A proline on a loop of the target, flanked by an alanine and a leucine, is the most distinctive residue of this site. Its ring offers a small, rigid, nonpolar surface, and its backbone carbonyl can accept a hydrogen bond. The target is a nuclear transport factor 2 family protein from a Gammaproteobacteria bacterium, and the binder is a 72-residue helical miniprotein.

Target sequence: MDMNELEDRYAIRELVEGWSDGANHRDWAALEALFTDDAVWDVGAPLSFQAQGARPIVALLREKMEVAEFVVQTPHAPRIWLDGNSARARTTIHEICRFRDGAGLEMRGTYYDELVRLASGWRFRRRVFRVTCFNAVAPAGQAFSEGQQLWPER

Starting binder: MTEALRRLERLVRVLVMLLSNEADKRFALSFLRAALAAGDPNITYPEARREFMDALLRHQRERERERERERQ

The two are predicted to dock like this:
Amino acid sequence: MDMNELEDRYAIRELVEGWSDGANHRDWAALEALFTDDAVWDVGAPLSFQAQGARPIVALLREKMEVAEFVVQTPHAPRIWLDGNSARARTTIHEICRFRDGAGLEMRGTYYDELVRLASGWRFRRRVFRVTCFNAVAPAGQAFSEGQQLWPER
Amino acid sequence: MTEALRRLERLVRVLVMLLSNEADKRFALSFLRAALAAGDPNITYPEARREFMDALLRHQRERERERERERQ
């Protein structure tokens, strides 16, 4: 593996991790930067929704997260297939959340990603999410997320 | 109401919070209302969950097939 390929794989891994980090910390601007202008976010059954464009994708995510007290999405290291200025990535994720009404969700699934290298760097062109399983169960106990965040917003 | 049906209600209400499509939300809530009204004392949660999920997925596939036919 040469240095250019290593840099590409690292950049793609940062995008994949950046989605989960941005969502977990509600960093909407950082999330918009991950996508091409014409990108598609396609979430399969049972949720079954789609958005097109970086801003609409983040707006939809923001809307869906408004009912959540907290979300913690954890990506596994992606499997990456490079092809010049294009790539695919496959990432298993685990997500837990608790809603403000005390209900919750635990979910596992897979992102199937198509990425492109632009002059400004790698970006998601398409993110397809497929659910493996989910369970309507809430994490118990005290949440400590509010008012304790550091960098860059505190 | 049985424990199985209480668990189904929690599942359906969580899912409705996450769904974007209004027809899907209405379907899920209608299914829940019918299940609660039937009040089957012998249904288990895995059975109730399976019945609900199968019905929702069938509804979604039928909705998508109808959209495709309308475009042709």

Every structure and outcome here comes from computational prediction, with no assay behind it.

The proline is target P46. At the start, the binder's third helix lies along its loop, using M53, L57 and Q60. The first helix sets L11, V14, L15, M17 and L18 against a largely hydrophobic surface that includes target P46, L47, F99, L105, F134 and A136. Just beyond that helix, binder L19 meets target L47, and binder S20 hydrogen-bonds to target K64. Mutations are always in the binder, and each variant is compared with the parent sequence, meaning the best design so far.

S20D gives a poorer predicted binder. In the loop after the first helix, serine's hydrogen bond to target K64 becomes a salt bridge, and the aspartate also rests against target F49. These contacts look favorable and do not explain the decline, so the parent sequence keeps its serine.

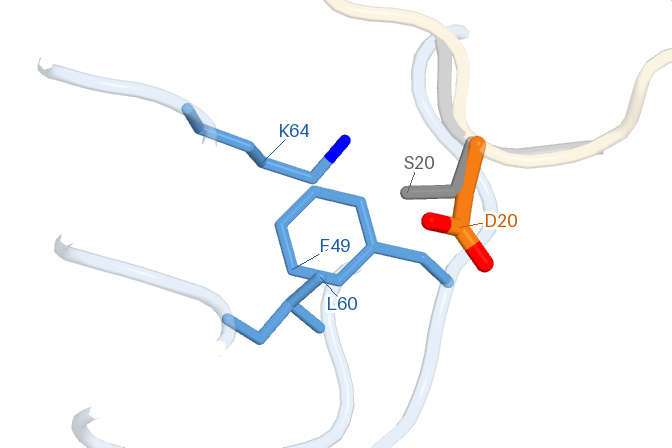
S20D beside target F49, L60 and K64, with the old side chain gray, the new one orange and target residues blue. Only one of the repeated predictions is pictured each time, with dashes for its possible hydrogen bonds; only those that persist from model to model count as bonds in the text.

With L15E, predicted affinity falls sharply, and the model cannot place the binder with confidence. Leucine at this first-helix position lies against target P46 and F134. A carboxylate there would probably have to shed water with no compensating charge nearby.

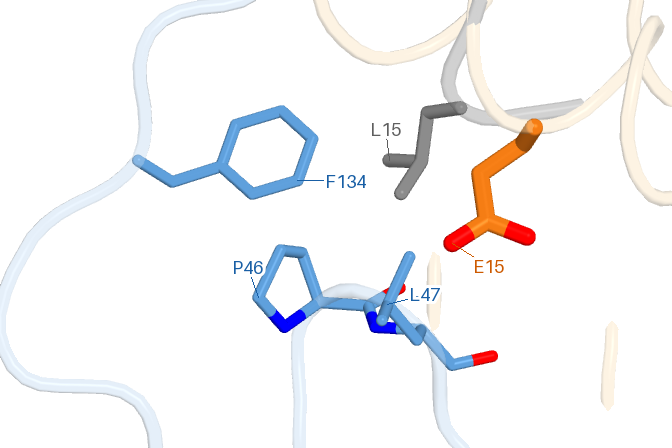
L15E with target P46, L47 and F134.

D24E leaves predicted affinity about the same. The aspartate, in the second helix, has no consistent contact with the target, and the longer glutamate only grazes target S48. The charge is conserved and the reach gains little, so D24 stays.

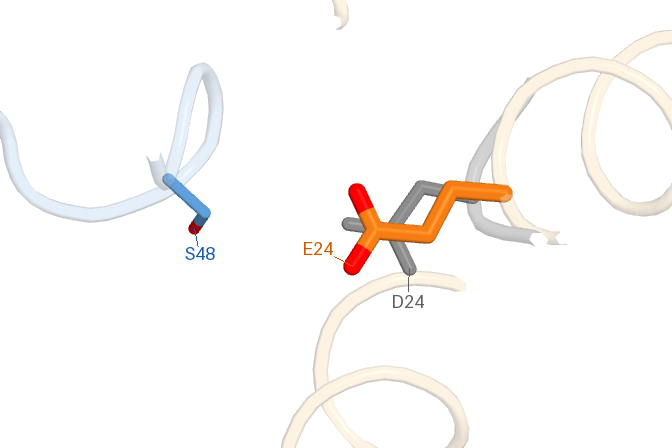
D24E near target S48.

The variant combining V14L, L18V, Y45M and L56F is predicted to bind far worse, with no reliable bound arrangement. In the parent sequence, V14 touches target F99, L105 and A136, while L18 touches target L47 and F99 and hydrogen-bonds through its backbone to target K64. Binder Y45 makes no lasting contact, and L56 only brushes target P46. All the replacements are hydrophobic, which suggests that shape matters too, but no single mutation can be blamed.

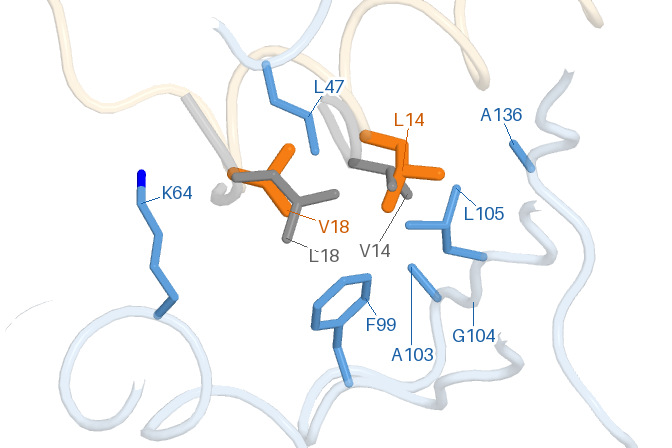
V14L and L18V among target L47, K64, F99, L105 and A136.

R10K is expected to bind about as well as the parent sequence. Arginine and lysine both carry a positive charge, and both just skim target A136 from the first helix. This looks like the edge of the interface, and the mutation is not kept.

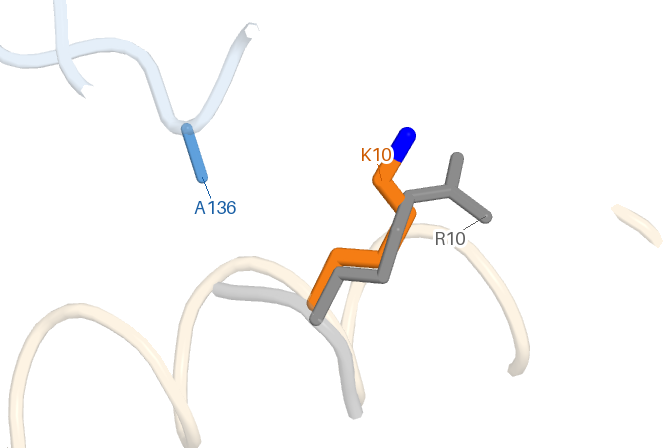
R10K next to target A136.

Predicted affinity rises with L19Q. The leucine in this loop lies against target L47; glutamine keeps that contact and adds a hydrogen bond to the backbone of target P46. Binder L56 also settles against the proline. Glutamine plausibly suits the spot because its methylenes can cover a nonpolar neighbor while its amide reaches a backbone carbonyl. L19Q joins the parent sequence.

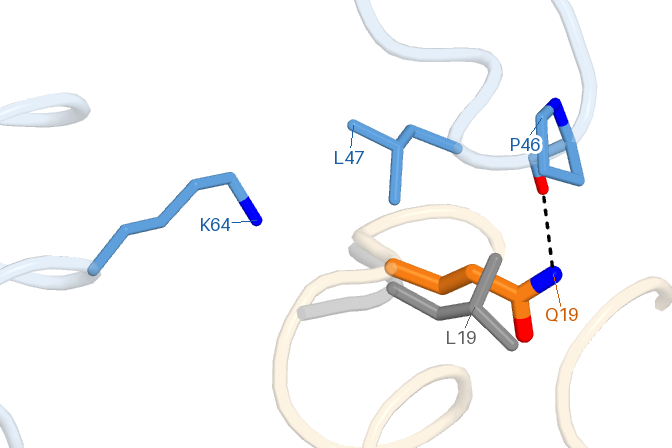
L19Q with target P46, L47 and K64.

M17F is expected to be a weaker binder. Near the end of the first helix, methionine now spans target V67 and F99. Phenylalanine keeps F99 but trades V67 for target D101, while binder L18 picks up target L105. A rigid ring beside an acidic residue may be a poorer fit than a flexible chain between hydrophobic ones, and M17 remains.

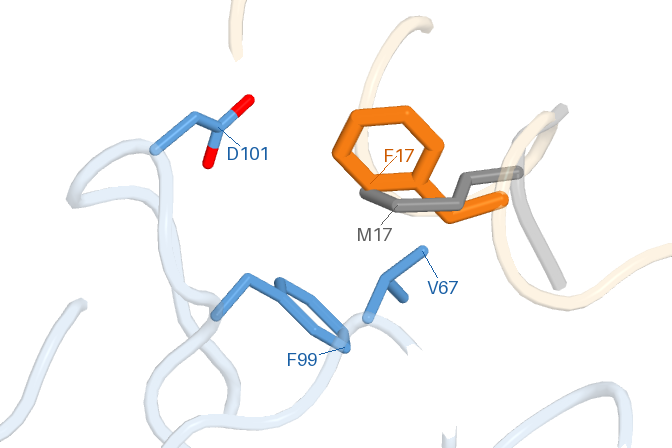
M17F with target V67, F99 and D101.

Predicted affinity decreases steeply with L57P, and the modelled complex becomes uncertain. The leucine has only a glancing contact with target A45 at this stage, so losing it seems too small a cause. More likely, proline, which lacks a backbone amide hydrogen, disrupts the third helix that presents binder M53, L56 and Q60 to the target.

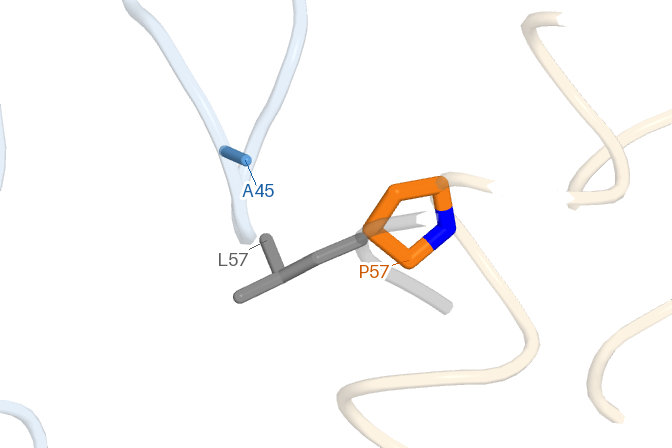
L57P beside target A45.

Together, R10A, V14S, Q19F and T44S make a much poorer predicted binder. Valine 14 had been touching target F99, F134 and A136; serine gives these up for a hydrogen bond to the backbone of target G104. Phenylalanine 19 still meets target L47 but cannot hydrogen-bond to P46. Positions 10 and 44 remain marginal and out of contact, respectively. Elsewhere, binder L18 exchanges target F134 for L105, and binder L56 loses its hold on P46. The changes at 14 and 19 are the likeliest causes, though neither is isolated.

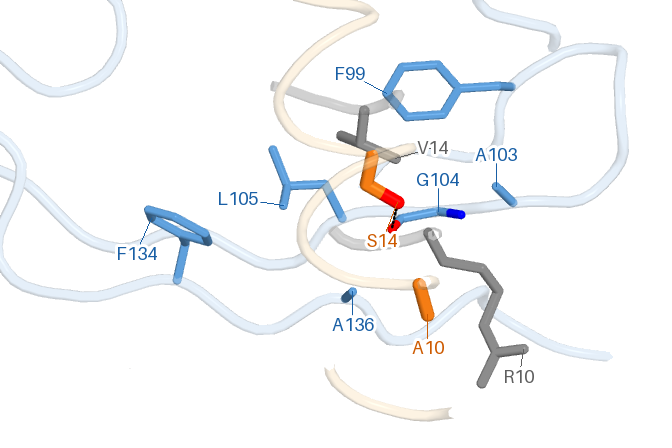
V14S and R10A with target F99, G104, F134 and A136.

Q60I makes no clear difference to predicted affinity. From the third helix, glutamine lies against target P46 and hydrogen-bonds to its backbone and to target S48. Isoleucine replaces those bonds with nonpolar contact across target A45 and P46, and the backbone of binder Q19 gains a hydrogen bond to target K64. The gains and losses appear to balance, and the parent sequence retains Q60.

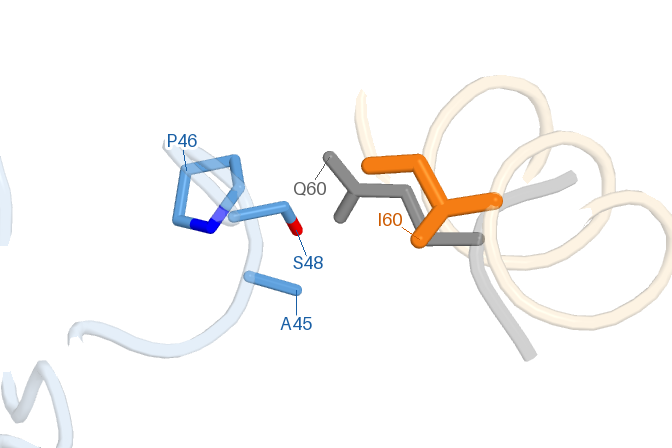
Q60I with target A45, P46 and S48.

L15K is predicted to bind much worse, and no trustworthy pose emerges. The leucine that lay against target P46 gives way to a positive charge. Since glutamate fared just as badly, reversing the sign is no remedy; the position probably needs to be nonpolar.

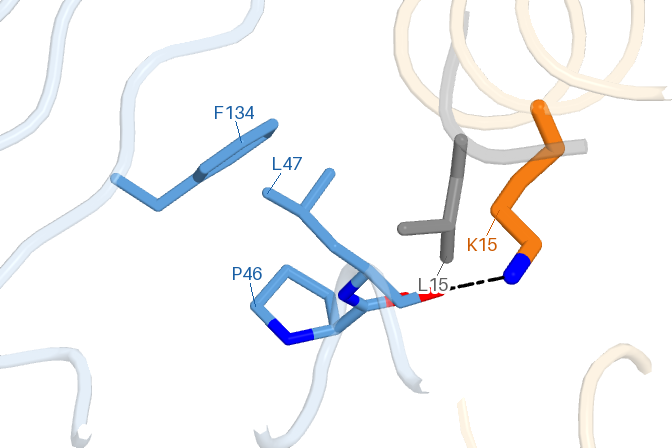
L15K with target P46, L47 and F134.

With V14I, L56I, Q60M and R63Y, predicted affinity drops a long way, and the binder's placement is unresolved. The variant enlarges the valine fitted against target F99, F134 and A136, alters both L56 and Q60 at target P46, and replaces an arginine that just reaches target S48. Crowding at position 14 is possible, as is a disturbed third helix, but the effects cannot be separated.

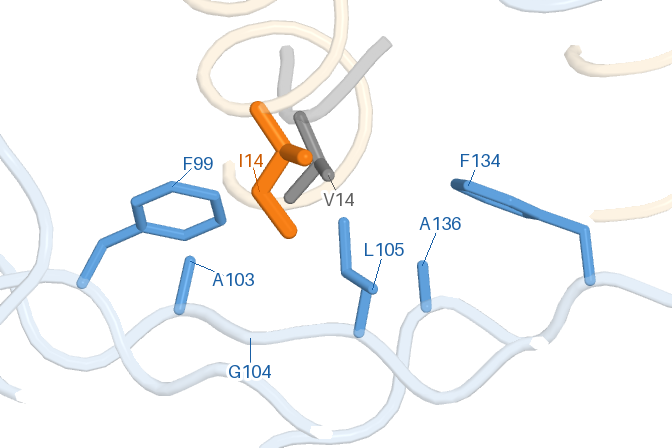
V14I among target F99, L105, F134 and A136.

The combination of S20Q, L56N, Q60E and R63I is expected to be a far weaker binder, again without a dependable model of the complex. It replaces the serine bonded to target K64, puts a polar residue where leucine met target P46, and removes an arginine from the fringe near target S48. Unlike glutamine, a charged glutamate at 60 cannot donate a hydrogen bond to the proline's carbonyl. Any of these changes could contribute.

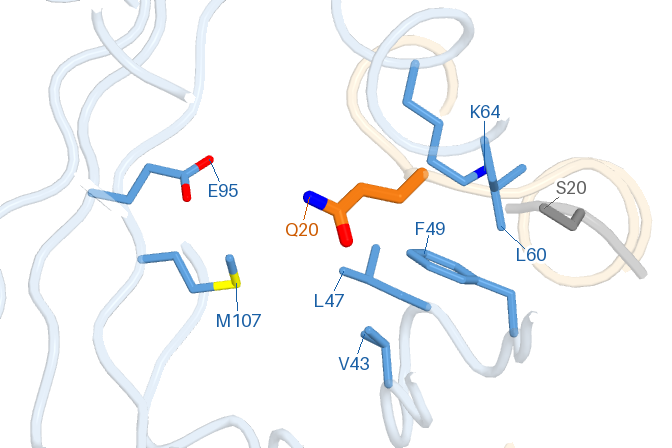
S20Q, with the variant laid onto the earlier design's pose, near target L47, F49, L60 and K64.

L15Q lowers predicted affinity greatly, leaving the binding mode undetermined. Glutamine is neutral, yet it does not replace leucine against target P46 any better than the charged residues do. The common thread seems to be loss of a branched, hydrophobic side chain. The same substitution helps at position 19, which shows how local these preferences are.

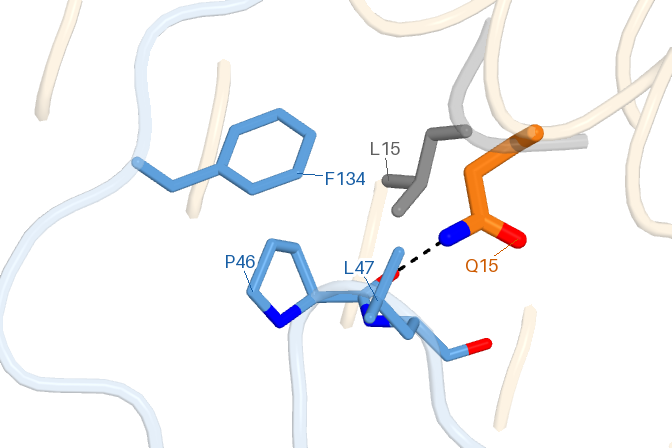
L15Q with target P46, L47 and F134.

M53F is a much better predicted binder. Methionine and phenylalanine both contact target P46 from the third helix, so the partner is unchanged. The likely difference is the quality of the fit: a flat aromatic face sits well against a proline ring, whose C–H groups interact favorably with its π electrons. M53F is carried into the parent sequence.

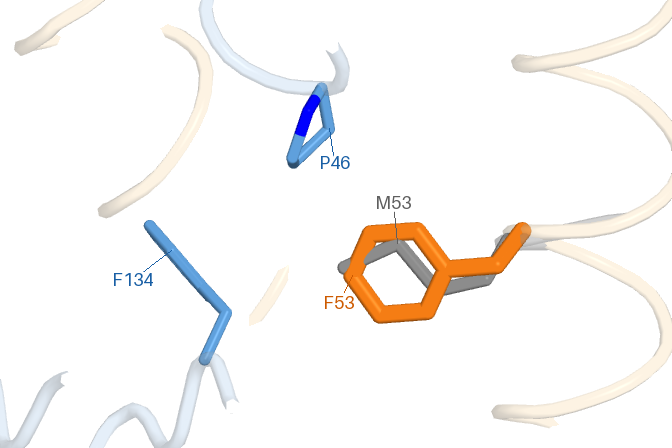
M53F with target P46 and F134.

Predicted affinity holds roughly steady with N42D. Neither side chain at this binder loop position makes a persistent contact with the target, so the added charge has no evident partner. N42 stays.

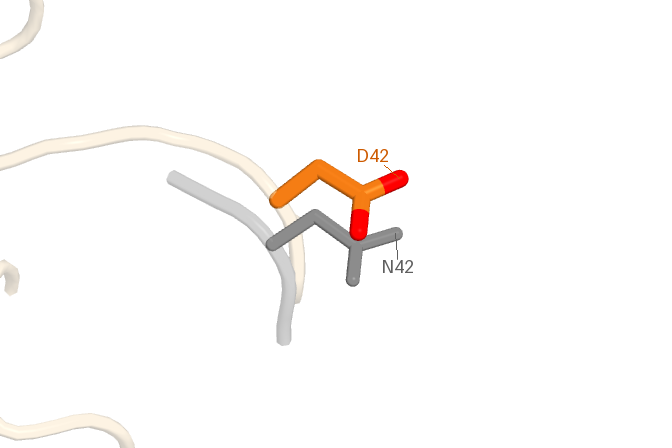
N42D, with no target residue close enough to be drawn.

Predicted affinity increases when R10T, L11Q, S20D and A23S are made together. In the first helix, leucine 11 lay against target F134 and A136; glutamine instead contacts N135 and A136 and hydrogen-bonds to the A136 backbone. Aspartate 20 turns the hydrogen bond with target K64 into a salt bridge and keeps the contact with target F49 that serine has by now. Position 10 still only skirts A136, position 23 stays clear of the target, and binder V14 and L18 lose contact with F134.

The new backbone bond from Q11 is an attractive explanation, but it is not tested alone. S20D by itself was unfavorable in an earlier background, so it may be helping here or merely be carried by the others. All four mutations enter the parent sequence.

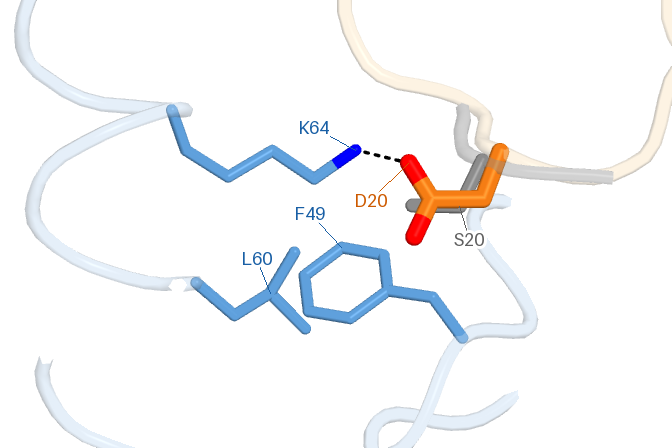
S20D with target F49, L60 and K64.

A variant with L15E, Q19E, F53V and L57Y is predicted to bind far worse and yields no convincing complex. It charges the position where leucine touches target P46, L47 and F134, removes the amide that bonds to the P46 backbone, takes the aromatic ring off that proline, and adds bulk where L57 grazes target A45 and P46. L15E alone was already severely damaging and may be sufficient, so little can be concluded about the rest.

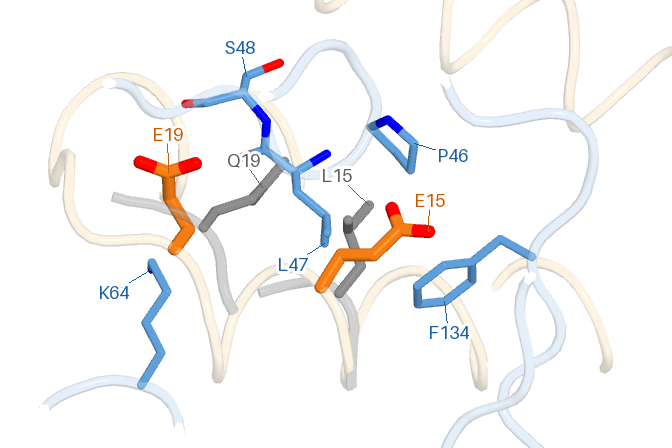
L15E and Q19E with target P46, L47, S48, K64 and F134.

F53L is expected to be a much weaker binder. Where phenylalanine sits firmly against target P46, leucine hardly reaches it. Binder Q11 gains a hydrogen bond to target N135 and binder L18 regains target F134, but these do not make up the loss. With both methionine and leucine trailing phenylalanine, hydrophobicity alone seems insufficient here, and F53 stays.

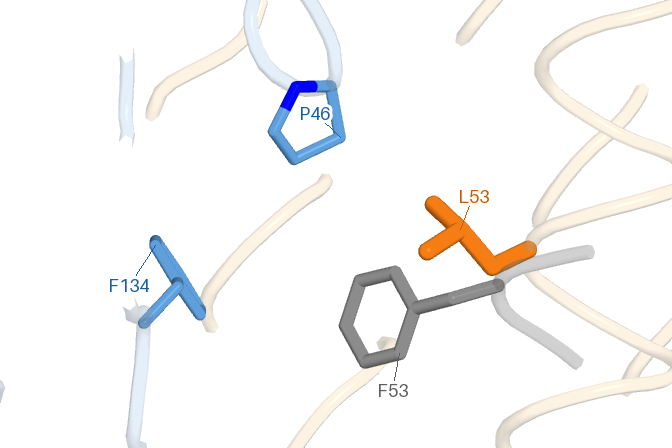
F53L with target P46 and F134.

The best design overall carries R10T, L11Q, L19Q, S20D, A23S and M53F. It is predicted to bind far better than the starting design, and its interface is modelled with confidence.

Final binder: MTEALRRLETQVRVLVMLQDNESDKRFALSFLRAALAAGDPNITYPEARREFFDALLRHQRERERERERERQ

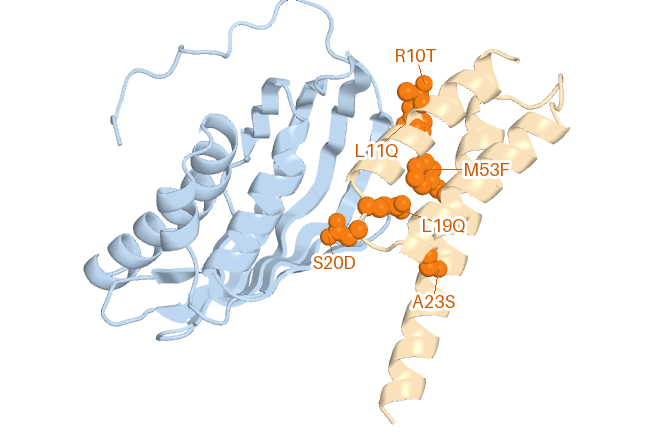
The final complex, with the target pale blue, the binder pale orange and side chains that differ from the start as orange spheres.

The predictions favor a binder that surrounds target P46. They call for an aromatic ring at binder position 53, leucine at 15 against target P46, L47 and F134, and glutamine at 19 to reach the proline's backbone while covering L47. L56 adds nonpolar contact, and position 60 accepts either glutamine or isoleucine.

Along the first helix, the favored design keeps V14, M17 and L18 against target F99 and the hydrophobic residues around it. Methionine is preferred to phenylalanine at 17, whereas the evidence for V14 and L18 comes only from combined mutations. Q11 at the target A136 backbone and D20 at target K64 provide polar contacts on either side, though their support also comes only as part of a group. Positions 10, 24 and 42 tolerate the conservative changes tried.

The predictions disfavor polar or charged side chains at 15, a smaller aliphatic residue at 53, and proline at 57 in the third helix. They also give no automatic reward for an added salt bridge or hydrogen bond: the clearest gains from single mutations come where a side chain matches the ring or the backbone of target P46.